# Mutating a minibinder against thiamine diphosphokinase

The target is thiamine diphosphokinase from Rhodobacterales.

Target sequence: MNRLIVSENEPITLLGGAPIDASLLAEGLRLAPKAVAADGGAKALFDHGHCPLAVIGDLDSLAPDLQAQVPAERLHRIAEQDSTDFEKCLSRIEAPLIVGVGFLGGRADHQMAVQSVLVRYAHQRCLLIGTQDIICVVPPQFALDLPVGTRVSLFPMAPTKVASQGLDWPTDGLEFSPSGQIGTSNRCNGKLVLAPENCSMLLILPRKFAEPVASALQCAPKWPAPL

Starting binder sequence: GKAKKRLLRALKKEFPDAKSDKDLKELGKEGVASGEYRPRLFVGLVAMEEANPSARQEEQIEAAAEDMEEYVEERKRRQ

Backbone model:
């Protein structure tokens, strides 16, 4: 486990390098007003008159004049080439919830890498907010009241099974895998209840449910950290 | 109903010192979270909260009850 750079008792917003418009930034900061930037993600904060609690990364995508605007004690250069800036942040932050903005909707390869890291750090409560959708790892127990007809997508990052309730297409007995059975474009028909076999299932919902999902994640048990 | 009573009886055998049905459900949820019980027990416990469970919800409560009964019998054999 890496040395912590950020330790908070309240949710924090983590900003990444994918495009962030004013609406997306405002939503992240409304849910979690303390902000940490992953490398170039700091630009979105400065463009809107905010200063991050910390900037973490190899700092190759943050212009020198922007770096100069951050107090030196808040700049944390992590030169390792074996990990992404998202992973550098997740391994050095402790908070009850991390709201990720600027990690979806950019380059497809970056988003795939983000999803990979998300699952490897399933012991962290992390909710990614994009322009259309939100993504999180399904915790060991998850329950949420959603309007009937809500689009609910389940995408496995590795083989898994999920017991569920409240879906038009039941999942019990299905063997999910990333190149086989997937669960995209399911539909809510009652209270959504999910109990996955392991930490490999992504939940994808419309963006407008970011706040209730953020609350539900904080009430759910966490996956244990890997040894 | 019948499925709910079956599950509660199995939980009471596992947790004989529990003071209420609410406590039994919470202890079951804790056991799922720790990995001691199968994940589908959680779905059955939530389904029990419905005043009028659907046929699918009753099946899920029954499956949870079967899992708990099996678990309790396995524990007895180890004693």
């Amino acid at each position: 486990m890496n040395r912590l750079i950020v330790s908070e008792n309240e949710p924090i917003t983590l900003l990444g390098g994918a495009p962030i418009d004013a609406s997306l930034l405002a939503e992240g900061l409304r849910l979690a007003p303390k902000a940490v930037a992953a490398d170039g993600g700091a630009k979105a904060l400065f463009d809107h008159g905010h200063c991050p609690l910390a900037v973490i990364g190899d700092l190759d995508s943050l212009a020198p004049d922007l770096q100069a605007q951050v107090p030196a004690e808040r700049l944390h250069r992590i030169a390792e080439q074996d990990s992404t800036d998202f992973e550098k942040c997740l391994s050095r932050i402790e908070a009850p919830l991390i709201v990720g903005v600027g990690f979806l909707g950019g380059r497809a390869d970056h988003q795939m890498a983000v999803q990979s890291v998300l699952v490897r750090y399933a012991h962290q409560r992390c909710l990614l907010i994009g322009t259309q959708d939100i993504i999180c790892v399904v915790p060991p127990q998850f329950a949420l009241d959603l309007p009937v007809g809500t689009r609910v997508s389940l995408f496995p990052m590795a083989p898994t099974k999920v017991a569920s309730q409240g879906l038009d297409w039941p999942t019990d007995g299905l063997e999910f895998s990333p190149s086989g059975q997937i669960g995209t474009s399911n539909r809510c028909n009652g209270k959504l209840v999910l109990a996955p076999e392991n930490c490999s299932m992504l939940l994808i919902l419309p963006r407008k449910f970011a706040e209730p999902v953020a609350s539900a994640l904080q009430c759910a048990p966490k996956w244990p950290a890997p040894l | 109903g019948k499925a709910k009573k079956r599950l509660l009886r199995a939980l009471k055998k596992e947790f004989p010192d529990a003071k209420s049905d609410k406590d039994l459900k919470e202890l079951g949820k804790e056991g799922v979270a720790s990995g001691e019980y199968r994940p589908r027990l959680f779905v059955g416990l939530v389904a029990m909260e419905e005043a009028n469970p659907s046929a699918r919800q009753e099946e899920q409560i029954e499956a949870a009850a079967e899992d708990m009964e099996e678990y309790v019998e396995e524990r007895k054999r180890r004693q």

All structures and effects on binding described here are computed estimates that have not been tested experimentally.

## Leucine in place of Phe42

How does this candidate compare with the starting binder, our first reference? It ranks far worse and is dropped. In the binder's third helix, Phe42 rests against the target's Gln141, Val193 and Ala195; with leucine, the binder cannot be placed reliably. Leucine is also hydrophobic, so the ring's size or flat shape may matter.

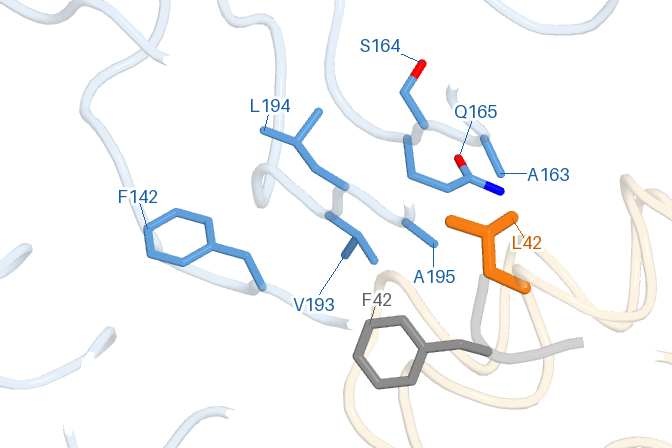
Leucine (orange) in place of Phe42 (gray), with target residues including Val193 and Ala195 in blue. These views use one predicted model apiece and draw its polar contacts as dashes; a bond that most other predictions lack is treated as absent in the text.

## Tryptophan in place of Val46, glutamine in place of Ala47, leucine in place of Gln57

What do these mutations do together? They are predicted to impair binding severely, and none is kept. Val46 in helix 3 packs against the target's Lys191 and Val193. Its neighbor Ala47 grazes target Gln165, to which Gln57 in helix 4 hydrogen-bonds. The candidate's position is uncertain. Tryptophan may crowd the site, and leucine's side chain cannot hydrogen-bond, but these effects are not separated.

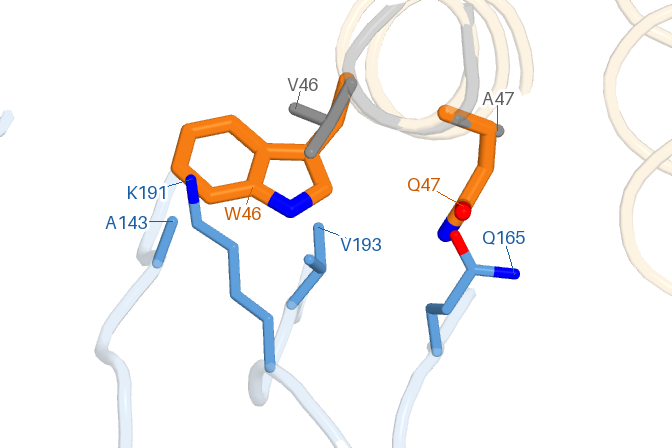
Tryptophan in place of Val46 and glutamine in place of Ala47, overlaid on the reference pose near target Gln165, Lys191 and Val193.

## Isoleucine in place of Pro39, leucine in place of Phe42, isoleucine in place of Val43

Where does this helix 3 combination land? It comes out far behind in the prediction, without a dependable pose, and is discarded. In the reference, Pro39 lies against target residues Ala195 to Glu197, and Val43 against Ala163 to Gln165. Leucine at 42 already causes a large drop alone, so little can be learned about the isoleucines.

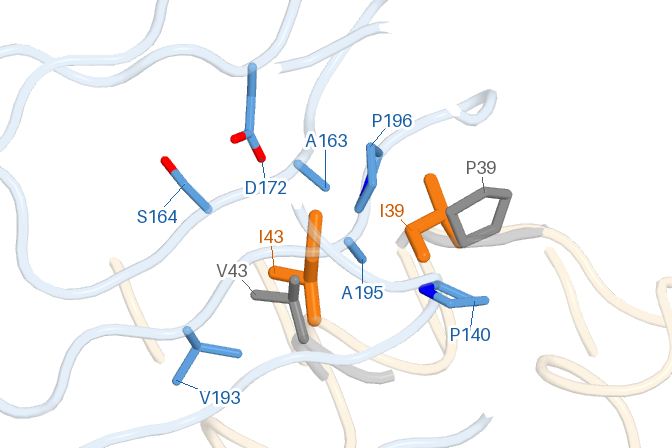
Isoleucines in place of Pro39 and Val43, overlaid on the reference pose near target Ala163, Ser164, Ala195 and Pro196.

## Serine in place of Phe42

What happens with a small polar side chain here? The candidate ranks far worse, and phenylalanine stays. No trustworthy complex emerges. Serine probably leaves uncovered the nonpolar surface of the target's Val193 and Ala195, where the ring sits.

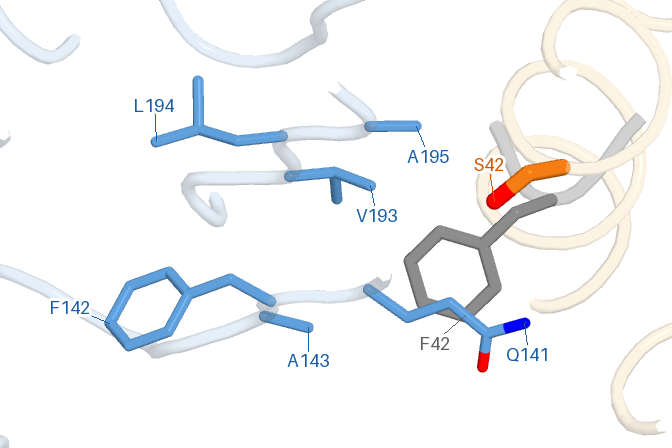
Serine in place of Phe42, overlaid on the reference pose near target Gln141, Val193 and Ala195.

## Valine in place of Pro39

How does valine fare at this position? The prediction puts it far behind, with the binder's placement unresolved, so proline remains. Pro39 meets the target's Ala195, Pro196 and Glu197 near the start of helix 3. Its compact ring may both fit that surface and restrain the backbone in a way branched valine cannot.

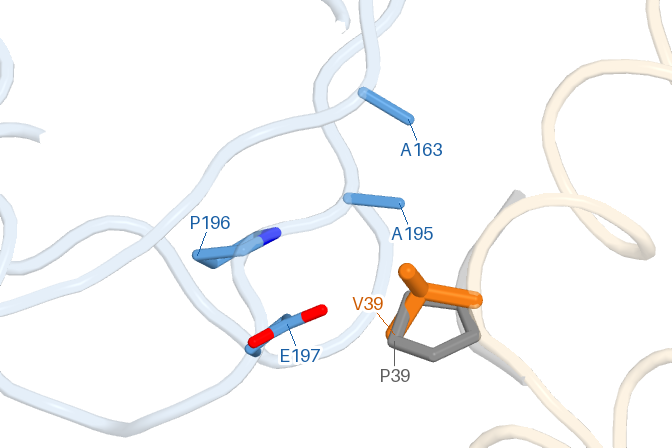
Valine in place of Pro39, beside target Ala195, Pro196 and Glu197.

## Arginine in place of Gln60

What does a positive charge do in helix 4? This candidate ranks better and becomes the reference. Gln60 hydrogen-bonds to the target's Ser164 backbone, Gln165 and Asp172. Arginine keeps the bonds to Ser164 and Gln165 and forms a salt bridge with Asp172, a charge pairing that plausibly explains the gain. Elsewhere, binder Val43 picks up target Val193, while binder Arg56 stops packing against target Pro170.

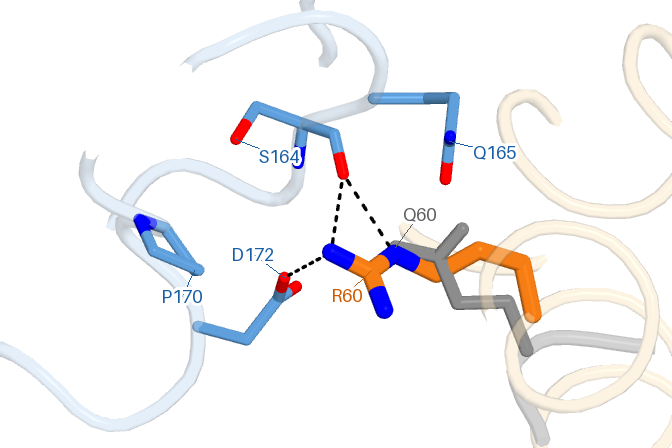
Arginine in place of Gln60, with target Ser164, Gln165 and Asp172.

## Methionine in place of Phe42

How does a flexible hydrophobic side chain compare? It is predicted to impair binding greatly and is set aside. The reference ring touches the target's Gln141, Phe142, Val193 and Ala195, whereas methionine yields no reliable arrangement. Hydrophobicity alone again seems insufficient.

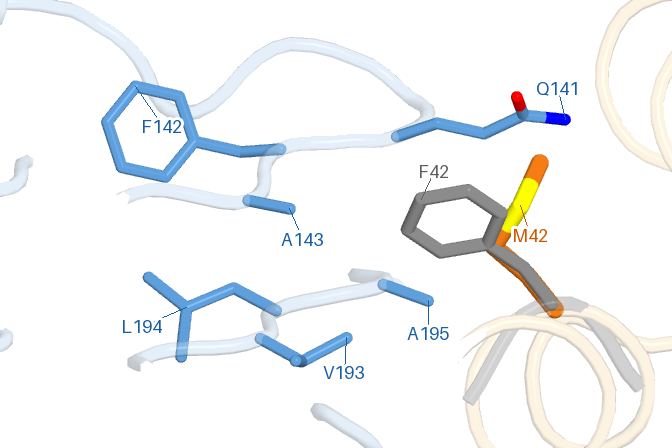
Methionine in place of Phe42, overlaid on the reference pose near target Gln141, Phe142, Val193 and Ala195.

## Serine in place of Val32, serine in place of Arg38, lysine in place of Arg75

What is their combined effect? The candidate comes out ahead in the prediction, and all three mutations carry forward. In helix 2, Val32 packs against the target's Gln141; serine only brushes it, and binder Ala33 now packs there. Binder Pro39 loses target Pro196. Positions 38, in a loop, and 75, in helix 4, make no lasting target contact before or after. These contacts do not explain the gain.

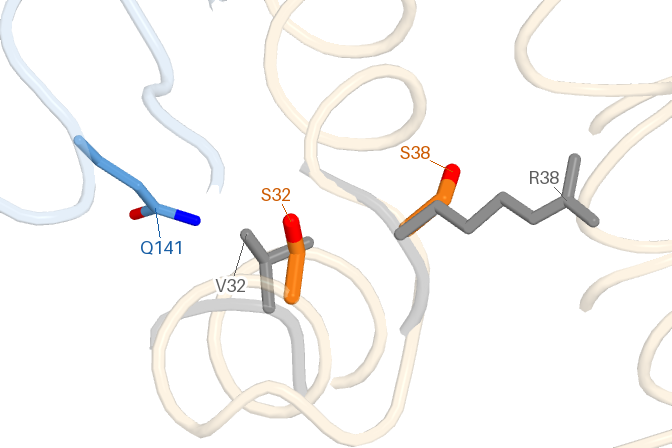
Serines in place of Val32 and Arg38, with target Gln141.

## Glutamine in place of Glu26, glutamine in place of Glu49, aspartate in place of Glu50

What follows from replacing these glutamates? Predicted binding improves, making this the new reference. None of them, in helix 2, helix 3 and a loop respectively, steadily touches the target. Afterward, Gln49 just reaches target Lys191, and binder Phe42 no longer packs against target Ala195. Reduced negative charge might help, but the contacts offer no clear explanation or single responsible mutation.

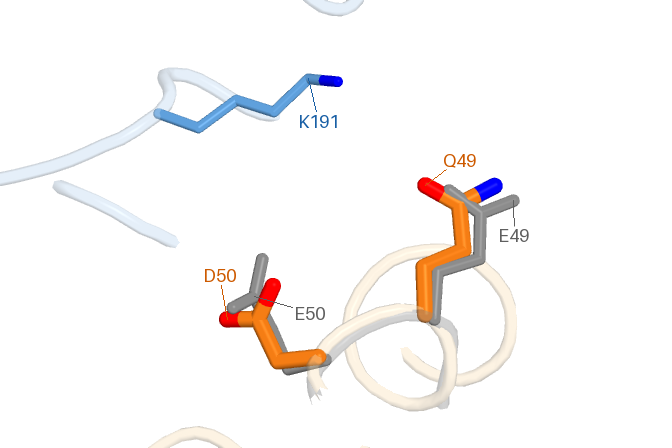
Glutamine in place of Glu49 and aspartate in place of Glu50, with target Lys191.

## Glutamate in place of Lys29, isoleucine in place of Arg40, serine in place of Arg60

How does the binder respond to losing these positive charges? It ranks worse, so the reference stands. Position 29 in helix 2 keeps its hydrogen bond to target Gln141, which uses the binder's backbone. Arg40 in helix 3 packs against target Ala163, which isoleucine scarcely reaches. Ser60 still bonds to target Gln165 but loses the Ser164 backbone bond and the Asp172 salt bridge. Those losses may outweigh new contacts from binder Val43 and Arg56 to Gln165, though the other mutations could contribute.

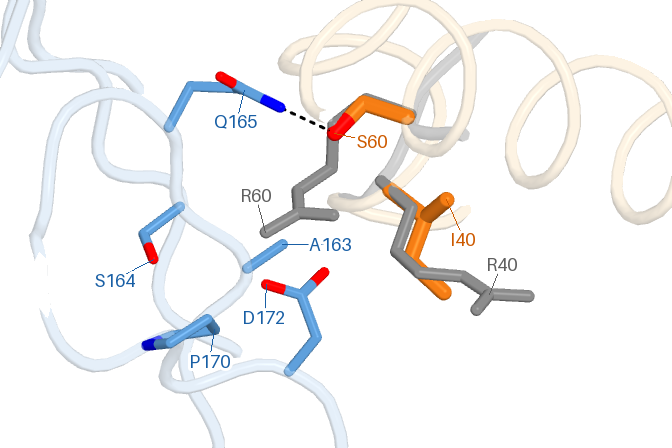
Serine in place of Arg60 and isoleucine in place of Arg40, near target Ala163, Ser164, Gln165 and Asp172.

## Tyrosine in place of Phe42, leucine in place of Val43, serine in place of Gln57

Where does this set rank? It falls far behind in the prediction and is not retained. In the reference, Phe42 and Val43 share the target's Val193, and Gln57 leans on target Gln165. The candidate has no well-defined pose. Tyrosine's hydroxyl or the larger leucine could disturb the packing, as could shortening residue 57.

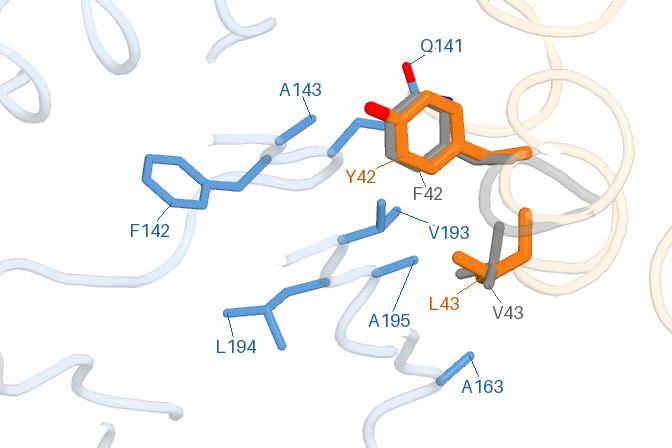
Tyrosine in place of Phe42 and leucine in place of Val43, near target Gln141, Ala163 and Val193.

## Alanine in place of Gly44, glutamate in place of Arg56, methionine in place of Gln57

What do these mutations in helices 3 and 4 bring? They are predicted to impair binding and are left behind. Neither residue at position 44 holds a target contact. Arg56 skims the target's Gln165, Leu167, Asp168 and Pro170, while glutamate packs against and hydrogen-bonds to Gln165. Met57 loses most of glutamine's contact with that residue. A new hydrogen bond thus does not guarantee a better ranking, perhaps because negative charge is unwelcome near target Asp168 and Asp172.

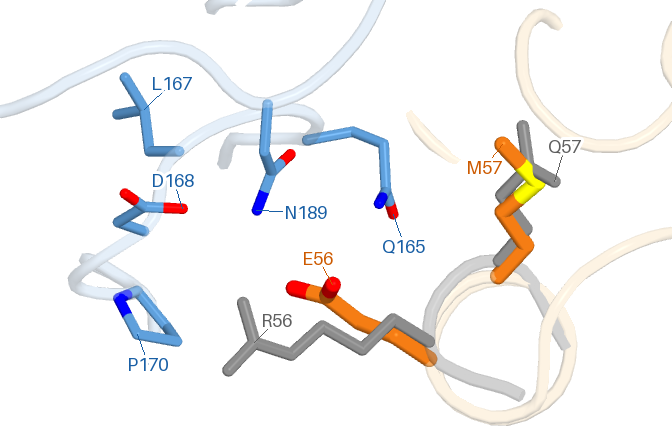
Glutamate in place of Arg56 and methionine in place of Gln57, near target Gln165, Asp168 and Pro170.

## Arginine in place of Lys29, alanine in place of Phe42, leucine in place of Arg60

How does this trio fare? It ranks far worse, cannot be positioned with confidence, and is dropped. Arginine could in principle keep Lys29's backbone bond to target Gln141. However, alanine removes the ring that covers target Val193, and leucine cannot form a salt bridge with target Asp172. Either loss could contribute.

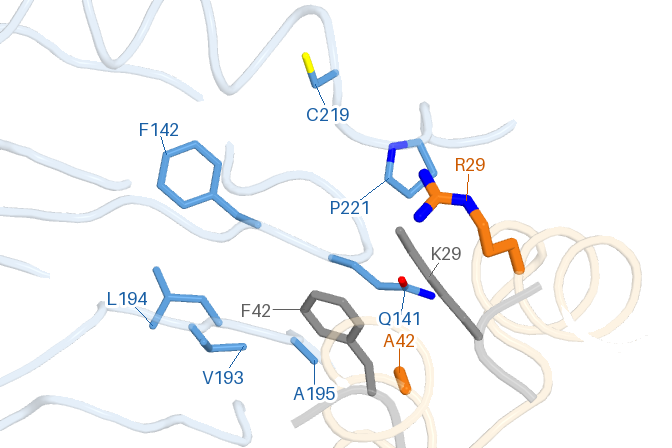
Alanine in place of Phe42 and arginine in place of Lys29, near target Gln141, Val193 and Pro221.

## Lysine in place of Arg40

Does the choice of basic residue matter here? The ranking is essentially unchanged, and the reference keeps arginine. Lysine only grazes target Ala163, against which arginine packs, and binder Pro39 loses target Glu197. Neither contact appears decisive.

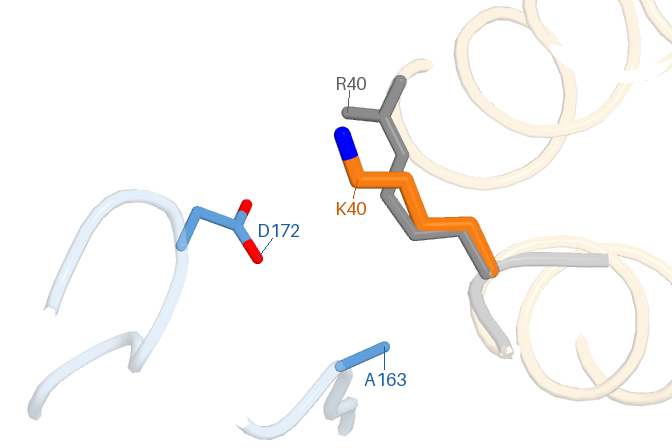
Lysine in place of Arg40, with target Ala163 and Asp172.

## Lysine in place of Pro39, lysine in place of Arg40, valine in place of Arg56

What happens when these are combined? Predicted binding deteriorates sharply, no dependable pose emerges, and none is adopted. Lysine at 40 is tolerated alone, and Arg56 touches the target only lightly. Suspicion therefore falls on losing Pro39, which packs against target Ala195 and Glu197. That fits the earlier valine result but remains an inference.

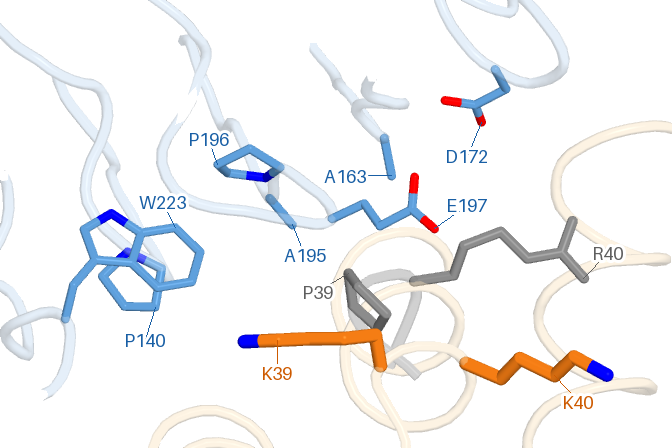
Lysines in place of Pro39 and Arg40, near target Ala163, Ala195 and Glu197.

## Histidine in place of Ala33, tyrosine in place of Phe42, methionine in place of Arg56

How does this candidate measure up? It ranks far worse, with an uncertain placement, and the reference holds. Ala33 in helix 2 sits against the target's Gln141 and Pro221, where histidine may be too bulky. Tyrosine adds a polar group to the ring that meets target Val193, and methionine replaces a lightly touching arginine. Both tyrosine candidates fare poorly, but neither tests it alone.

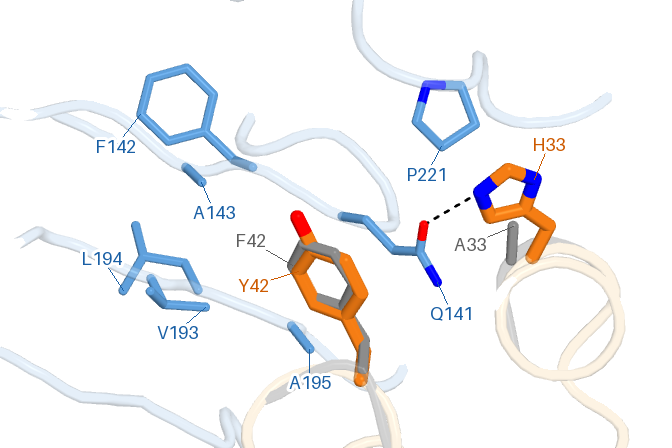
Tyrosine in place of Phe42 and histidine in place of Ala33, near target Gln141, Val193 and Pro221.

## Glutamate in place of Ala55

What does an acid do at this helix 4 position? It comes out about level in the prediction and is not carried forward. Neither side chain makes a steady target contact, consistent with the lack of effect.

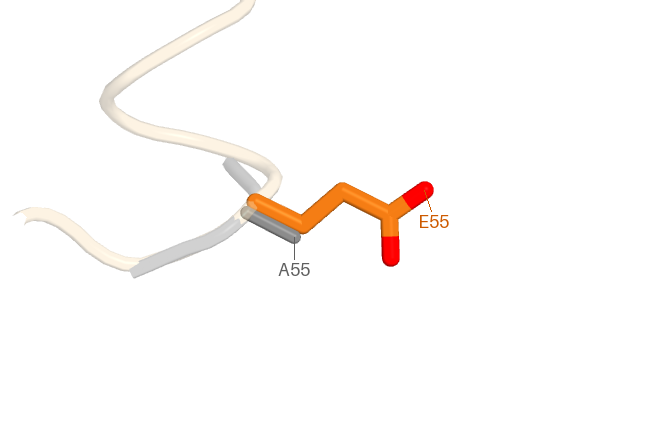
Glutamate in place of Ala55, with no target residue close enough to draw.

## The final design and what the target favors

The best design is the reference reached by replacing the three glutamates. It carries Gln26, Ser32, Ser38, Gln49, Asp50, Arg60 and Lys75, ranks far better than the start, and has a confidently predicted interface.

Final binder sequence: GKAKKRLLRALKKEFPDAKSDKDLKQLGKEGSASGEYSPRLFVGLVAMQDANPSARQEERIEAAAEDMEEYVEEKKRRQ

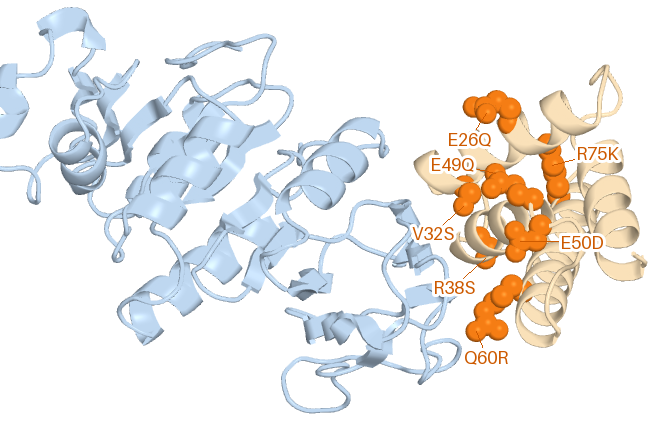
The final complex, with the target pale blue, the binder pale orange and side chains that differ from the start as orange spheres.

The predictions favor a hydrophobic helix 3 face against the target's strands. Its clearest requirements are Phe42, against target Gln141 and Val193, and Pro39, against target Ala195 and Glu197. Binder Val43 and Val46 also cover target Val193, while Ala33 meets target Gln141 and Pro221. Small side chains appear suitable at these three positions, although larger ones were tried only in combinations.

Beside this patch, the predictions favor arginine at binder position 60, pairing with target Asp172 and hydrogen-bonding to Gln165 and the Ser164 backbone. Binder Gln57 adds packing against target Gln165, and Lys29 a backbone bond to target Gln141. Positions 40 and 55 tolerate lysine and glutamate respectively. The predictions argue against replacing Phe42 or Pro39, even with other hydrophobic residues, and against giving up the positive charge facing the target's Asp172.